# A nanobody against the BRCT domain of a DNA ligase

Our target is the BRCT domain of DNA ligase from Gluconobacter oxydans. The site we are looking at combines a hydrophobic stretch of helix, a leucine on a strand, and neighbouring loops that carry both charged and nonpolar side chains.

The target sequence: PSEGHLSGKVIVFTGTLTTMSRPEAKAIAERLGAQVTDSVSKKTSLVVLGEKAGSKAKKAAELGIETVDESGWRVLAGL

The starting binder, a nanobody of 113 residues: DVQLVESGGGLVQPGGSLRLSCAASESNFRNYDWAWYRQGPGEQRELVAVILASLRTLYADSVKGRFTISRDNAKNMVYLLMSNLRPEDTAVYYCNRLFSGPWGQGTQVTVSS

Here is the predicted structure of the unmutated complex.
């Protein structure tokens, strides 16, 4: 795979994705150079909000962390 | 502060075209990835198109084949050429660096028969 445009980015997935599983999304993100974590922190670059995203969506808003929905994730993933 | 000025929006008939422009006050413009977003009435802002510093482009499925993002690194400009516009493309369009930056006022695009 090509060196990814997400290199240096820390991504959190939350909620339920409808077009892929969370492990698939993680694998894609890592192939594109990102680090995937389970918790939102000030180091987080992006939170991907699936359906029924819970406390992590609230945390992202509190910390000013950028969010996208699944459609936005698919754009970033080149899908 | 980075300043972003979107322009080029307007009222257009379905099937029409518009070219949006984004002037960015960013000294390191050429090294960033740039994107267009849009927000329709009562909706969340959505990512529409991305142009990487490498010049590779990425698009939302809803606009593939109709929209073209481009950039001019000499002028610190990002563009969005929109073709075959549909009523569902009606939104305020915003440009920004991918993954951060303050938001500009946006430019309104209205597609109405």
């Amino acid at each position: 795979p090509s060196e990814g445009h997400l290199s240096g980015k820390v991504i959190v997935f939350t909620g339920t994705l409808t077009t892929m599983s969370r492990p698939e999304a993680k694998a894609i993100a890592e192939r594109l150079g990102a680090q995937v974590t389970d918790s939102v922190s000030k180091k987080t670059s992006l939170v991907v909000l699936g359906e029924k995203a819970g406390s992590k969506a609230k945390k992202a808003a509190e910390l000013g962390i950028e969010t996208v929905d699944e459609s936005g994730w698919r754009v970033l993933a080149g899908l | 502060d980075v300043q972003l000025v979107e322009s080029g929006g307007g009222l257009v008939q379905p099937g029409g075209s518009l070219r949006l422009s984004c002037a960015a006050s960013e000294s390191n413009f050429r090294n960033y990835d740039w994107a267009w977003y849009r927000q329709g009435p009562g909706e969340q802002r959505e990512l529409v198109a991305v142009i990487l510093a490498s010049l590779r482009t990425l698009y939302a499925d809803s606009v593939k084949g109709r929209f073209t993002i481009s950039r001019d690194n000499a002028k610190n400009m990002v563009y969005l050429l929109m073709s075959n516009l549909r009523p569902e493309d009606t939104a305020v369009y915003y440009c920004n660096r991918l993954f951060s930056g303050p938001w500009g006022q946006g430019t309104q695009v209205t597609v109405s028969s």

Numbering runs sequentially along each chain and follows no antibody scheme. Every structure and every change in binding here is computed by a predictive model, and none is measured.

At the start, the binder's L47, L58 and L98 rest on the target's helix around V75 and L76, while binder Y37 hydrogen-bonds to target E66. Each variant makes one swap in the best design so far, which I call the reference, and is judged against it.

## CDR2 and CDR3, facing the target's loops

We begin in CDR2 with S54->D, which I'd call a predicted winner for binding the target. Neither serine nor aspartate holds a steady contact here. Nearby, binder L58 gains packing against target L76, so the benefit may be indirect, though the contacts don't show how it arises. D54 goes into the reference.

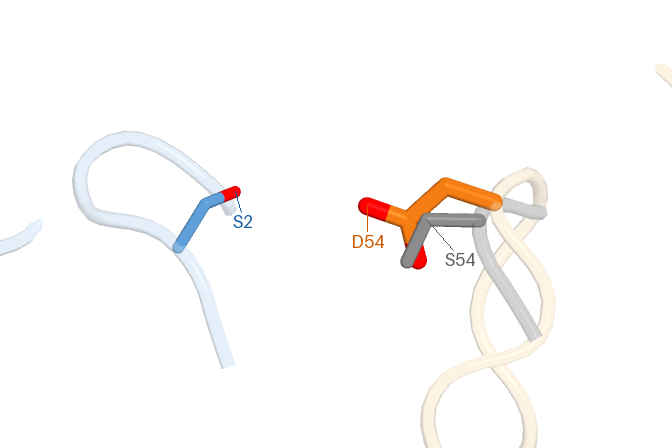
The S54->D swap beside target S2, with the old side chain in gray, the new one in orange and the target in blue. Here and below, any dashes link polar atoms that lie close in one sampled model; the discussion ignores those that don't recur across predictions.

Carrying G101->V in CDR3, the binder forms a modelled interaction with the target that is stronger than that of the reference. Glycine has no side chain to offer, whereas valine lies against target G64, I65 and E66. Binder F99 loses its packing on target L76, but the newly covered loop surface apparently more than pays for that. We keep V101 alongside D54.

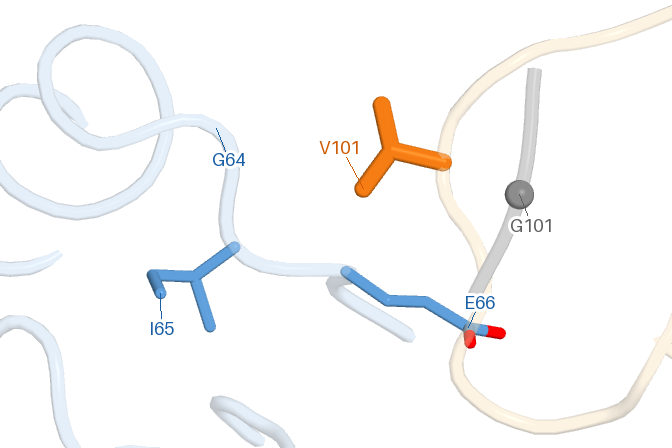
G101->V with target G64, I65 and E66, the old binder laid onto the new pose.

Model output for R56->P in CDR2: impaired predicted binding to the target. Arginine only grazes target H5, and proline makes no lasting contact. In CDR3, F99 regains target L76, while S100 loses its backbone hydrogen bond to target E66. Proline restricts the backbone, so it may shift how the whole binder sits. The reference keeps R56.

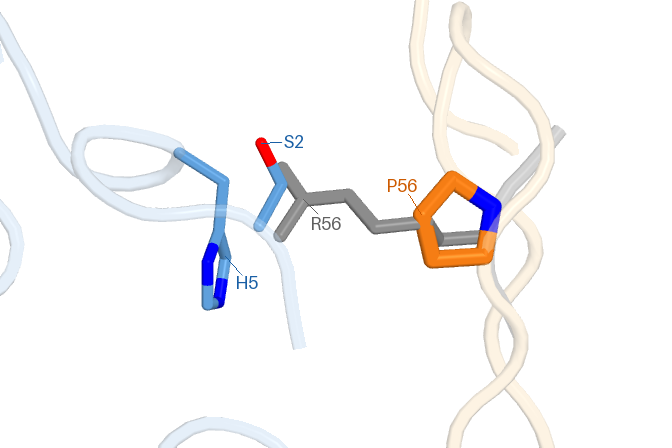
R56->P, shown with target S2 and H5.

## CDR3, between target K9 and E66

Carrying F99->H, the binder is expected to attach to the target far less firmly. In the reference, this phenylalanine lies against target L6, K9 and L46, and its backbone hydrogen-bonds to target E66. Histidine gives up that packing, instead touching target L76 and E66 and hydrogen-bonding to the latter. Binder Y37 and S100 lose their own bonds to E66, and V101 leaves target I65.

The framework does gain a salt bridge from D61 to target R74 and a hydrogen bond from K64 to the backbone of target L79. I infer that these cannot make up for a smaller, more polar ring abandoning a hydrophobic patch. We drop the swap.

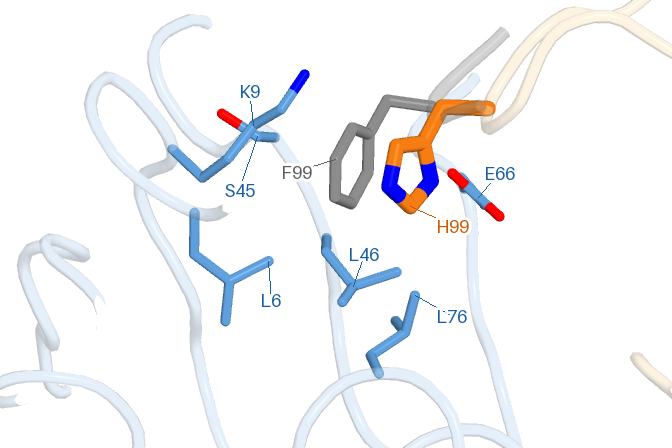
F99->H among target L6, K9, S45, L46, E66 and L76.

At the same position, I'd call F99->V a predicted loser by a wide margin. Valine finds target S45, L46 and L76 but misses L6 and K9, and the backbone bond to E66 goes. Binder V101 again loses target I65. Hydrophobic character alone seems insufficient, probably because a short, branched side chain cannot span what the ring does. The reference is unchanged.

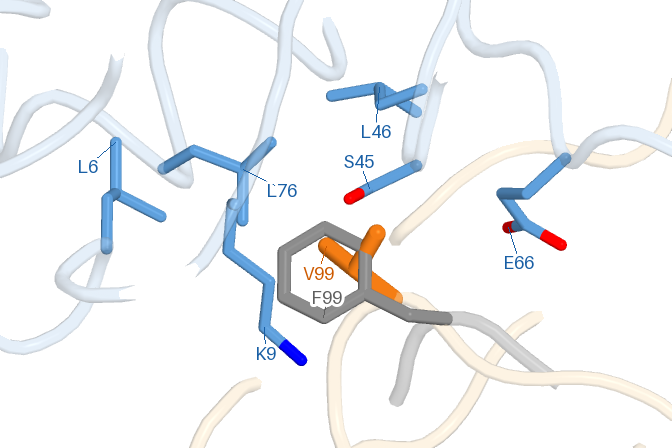
F99->V, with target L6, K9, S45, L46, E66 and L76 around it.

Carrying V101->A, the binder forms a computed interaction that is weaker than that of the reference. Alanine holds none of valine's contacts with target G64, I65 and E66. Binder S100 also loses its backbone bond to E66, although F99 picks up target L76. A lone methyl group looks too short to reach this loop, so valine stays.

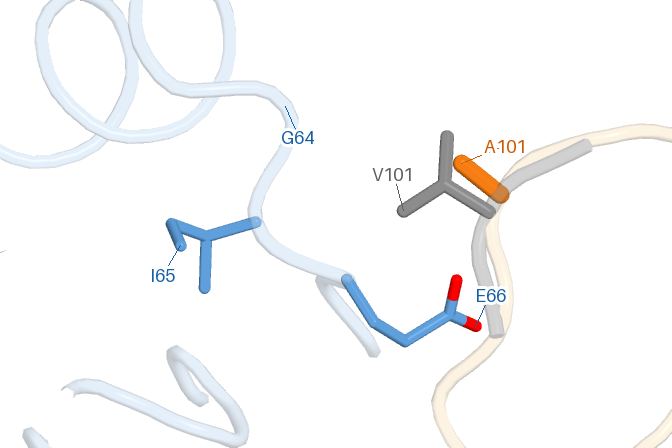
V101->A beside target G64, I65 and E66.

## The target's helix and the surfaces under CDR3

For L58->P in CDR2, the model predicts severely impaired binding. In the reference, this leucine touches target H5, V75 and L76, and proline retains only V75. CDR3 is affected too, as both the S100 backbone bond and the V101 packing on target E66 disappear. Lost hydrophobic coverage and a constrained backbone could each contribute, and this variant cannot separate them. We keep leucine.

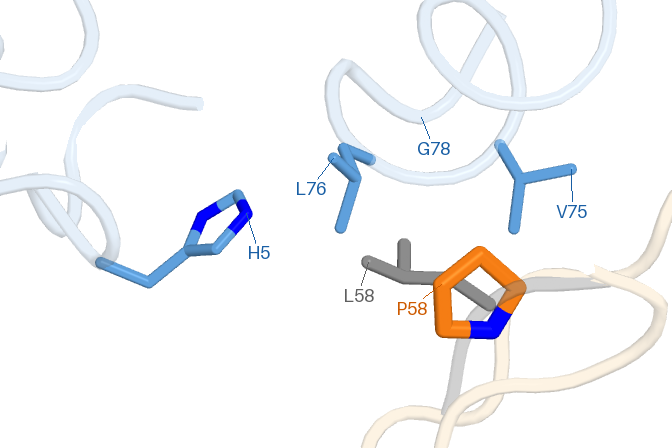
L58->P with target H5, V75, L76 and G78.

Carrying V101->Y in CDR3, the binder is predicted to attach less firmly. Tyrosine touches target G64 but lets go of I65 and E66, while binder F99 recovers target L76. Taking glycine, alanine and tyrosine together, I read position 101 as a matter of fit: the small residues fall short, and the large ring cannot settle against the loop as valine does. V101 remains.

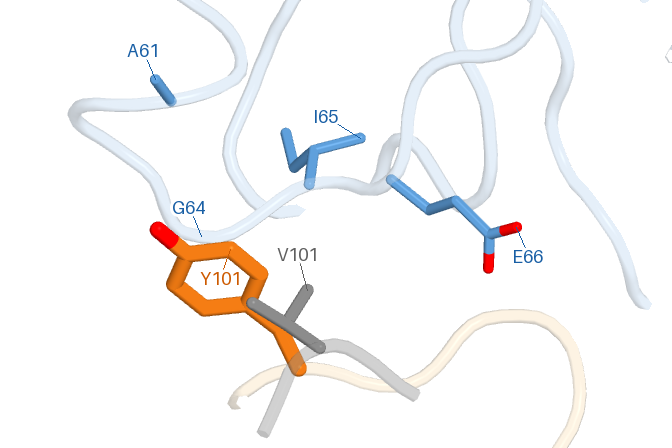
V101->Y near target A61, G64, I65 and E66.

I'd call Y59->M in CDR2 neutral for predicted binding. Tyrosine and methionine both just brush target V75, so the ring and its hydroxyl seem to contribute little at the interface. Binder F99 gains target L76 here as well, without evident benefit. The swap is not carried forward.

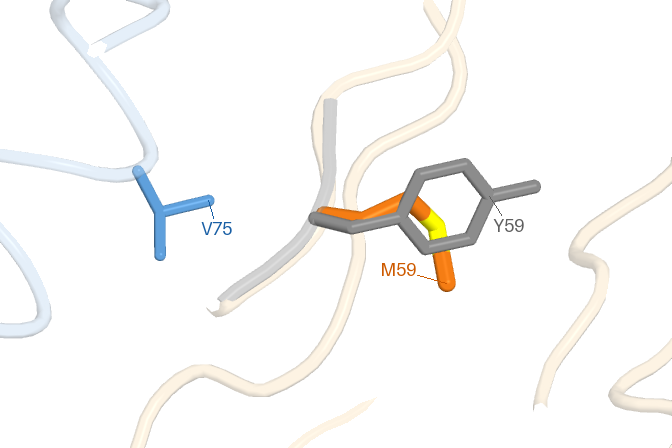
Y59->M next to target V75.

Carrying F99->Y in CDR3, the binder forms a modelled interaction stronger than that of the reference. Tyrosine preserves the packing on target K9 and L46 and the backbone bond to E66, while trading L6 for S45. Binder S100 loses its backbone bond to E66, so that bond is evidently dispensable here.

The ring can still lie against leucine and the hydrocarbon part of lysine, and its hydroxyl may suit the more polar edge near serine, although no new hydrogen bond appears. Y99 joins D54 and V101 in the reference.

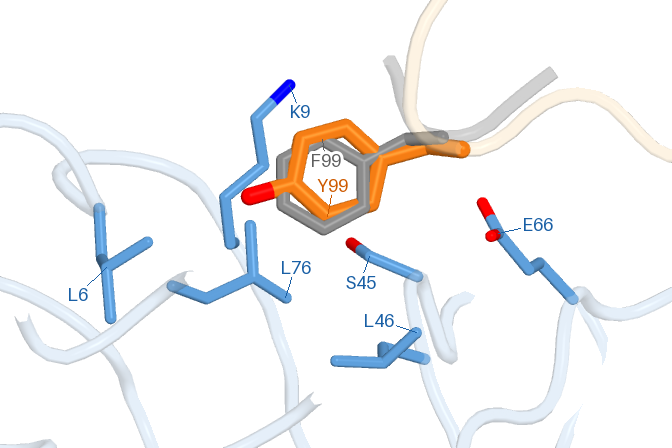
F99->Y among target L6, K9, S45, L46, E66 and L76.

## Across the binder's three CDRs

Model output for T57->P in CDR2: essentially unaltered predicted binding. Neither residue has a steady contact with the target, and no contacts change elsewhere. Compare the prolines at binder positions 56 and 58: the cost of this rigid residue seems to depend on exactly where it goes. The reference retains threonine.

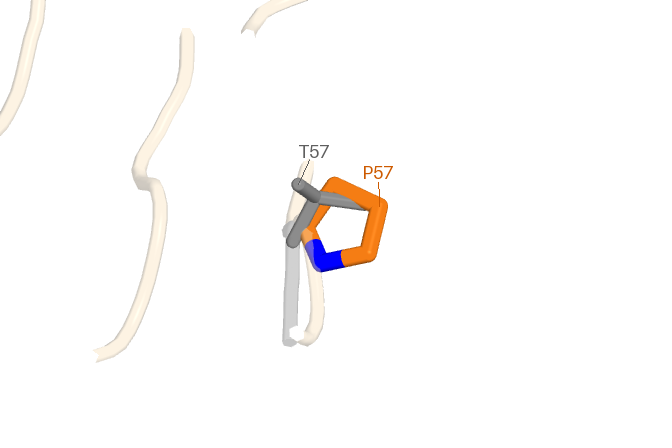
T57->P, with no target residue close enough to draw.

Carrying A53->V, also in CDR2, the binder is expected to attach with about equal firmness. Valine adds hydrophobic bulk but, like alanine, finds no lasting partner on the target. Extra nonpolar surface generally helps only when something buries it. We stay with alanine.

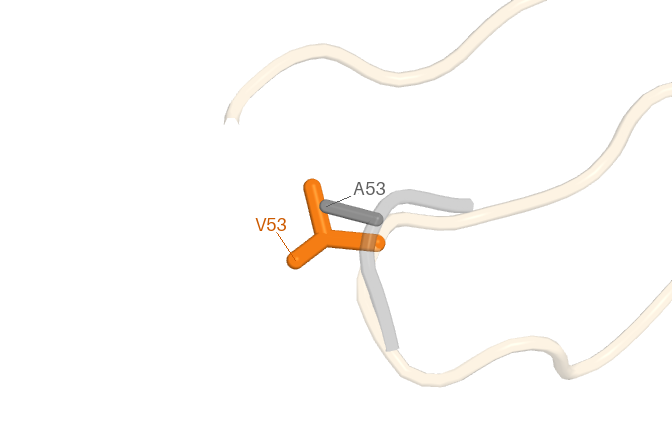
A53->V, with no target residue within drawing range.

Back in CDR3, I'd call Y99->D a heavy loser for predicted binding. Aspartate forms a salt bridge with target K9, but gives up the ring's packing on K9, S45 and L46 and the backbone bond to E66. Binder V101 also comes away from target G64, I65 and E66. Matching the lysine's charge seems a poor trade for covering this patch, and the disruption extends along the loop. Tyrosine stays.

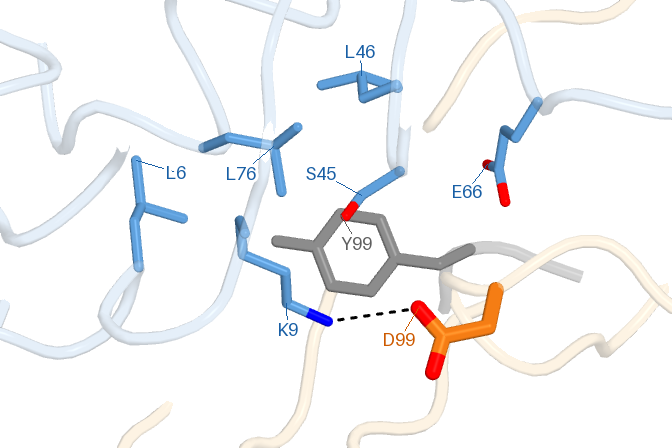
Y99->D, shown with target L6, K9, S45, L46, E66 and L76.

Carrying L52->F in CDR2, the binder forms a computed interaction weaker than that of the reference. Both side chains rest against target H5 and no other contact changes, so the contacts don't explain this result. We keep L52.

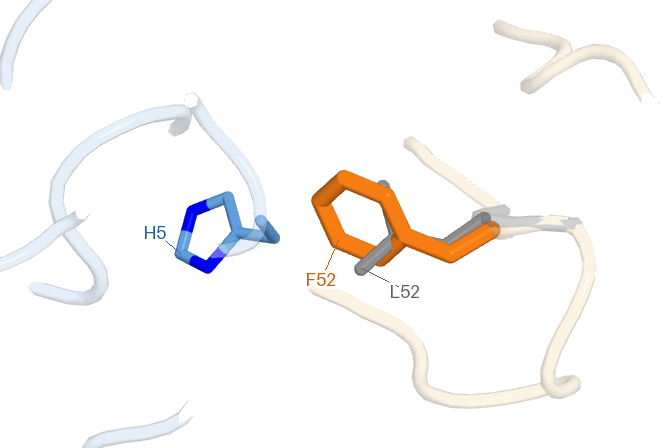
L52->F beside target H5.

For N31->G in CDR1, the model predicts binding that is about unchanged. Neither asparagine nor glycine engages the target steadily, which is probably why removing the side chain matters so little. The reference keeps asparagine.

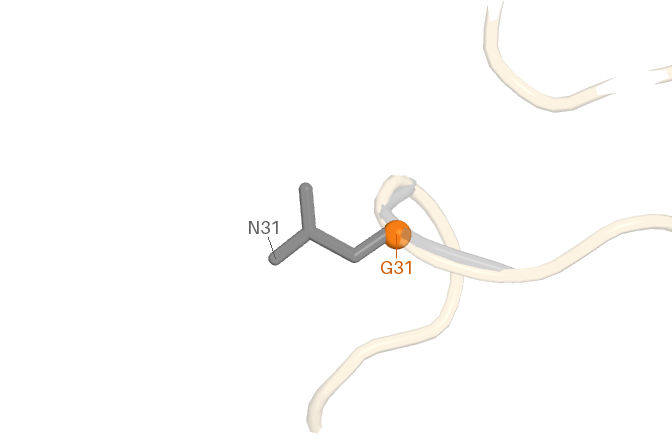
N31->G, with no target residue near enough to show.

Carrying Y99->L in CDR3, the binder is predicted to attach much less firmly. Leucine touches target L46 and L76, but loses K9, S45 and the backbone bond to E66. Binder Y37 loses its hydrogen bond to E66 too, and V101 slips off target G64 and I65.

As with histidine, binder D61 pairs with target R74 and binder K64 bonds to the backbone of target L79, without rescuing the variant. Even a sizeable aliphatic side chain seems unable to stand in for the flat ring, and we retain Y99.

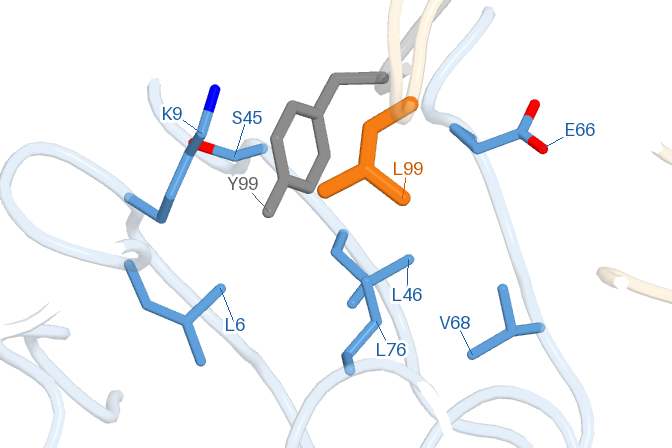
Y99->L among target L6, K9, S45, L46, E66, V68 and L76.

One position along, I'd call S100->L neutral for modelled binding. Serine and leucine each only skim target E66, so the larger side chain appears to find nothing to fill. Binder V101 loses its contact with target I65 at no clear cost. We leave serine in place.

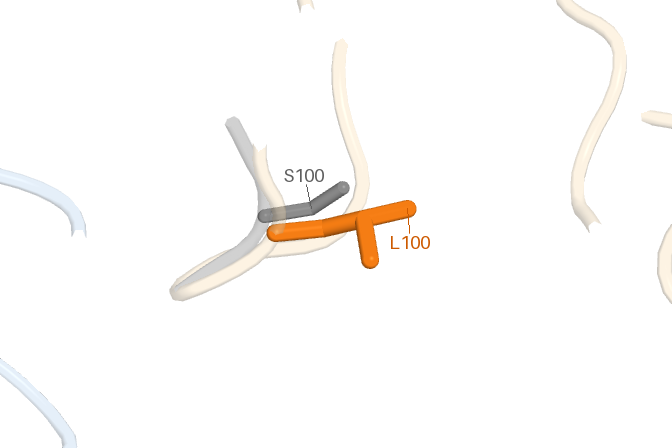
S100->L, with no target residue close enough to appear.

## The whole interface

The best design overall carries S54->D, G101->V and F99->Y. Its predicted binding is far better than that of the starting nanobody, and its interface is modelled with confidence.

Its sequence: DVQLVESGGGLVQPGGSLRLSCAASESNFRNYDWAWYRQGPGEQRELVAVILADLRTLYADSVKGRFTISRDNAKNMVYLLMSNLRPEDTAVYYCNRLYSVPWGQGTQVTVSS

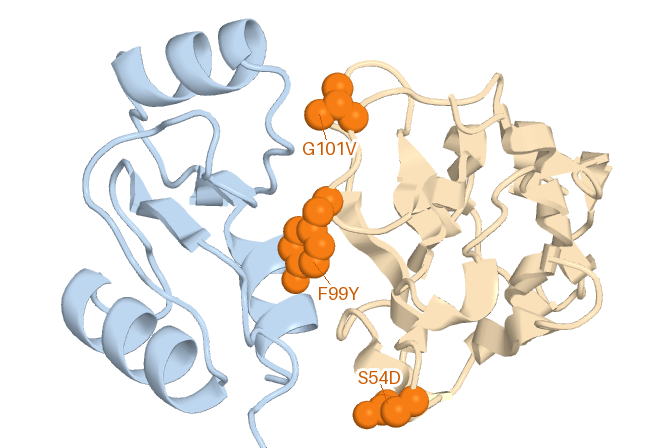
The whole final complex, with the target in pale blue, the binder in pale orange and the side chains that differ from the start as orange spheres.

So what does this target want from a binder? The predictions favor, above all, a six-membered aromatic ring at binder position 99, spanning target K9 and L46, with tyrosine ahead of phenylalanine. At binder position 101 they favor compact, branched valine against the target loop from G64 to E66.

In CDR2, they favor leucine at 58 on the target's helix, leucine at 52 against target H5, and aspartate at 54, despite its lack of a steady contact. Binder L47 and L98 also cover the helix, and Y37 hydrogen-bonds to target E66, though no variant tests these three. The swaps tried at binder positions 31, 53, 57, 59 and 100 make little predicted difference.

The predictions steer us away from histidine, aspartate, valine or leucine at 99, from very small or bulky residues at 101, from phenylalanine at 52, and from proline at 56 or 58. They favor side chains shaped to cover the target's nonpolar surfaces, and no salt bridge gained in these variants makes up for losing that fit.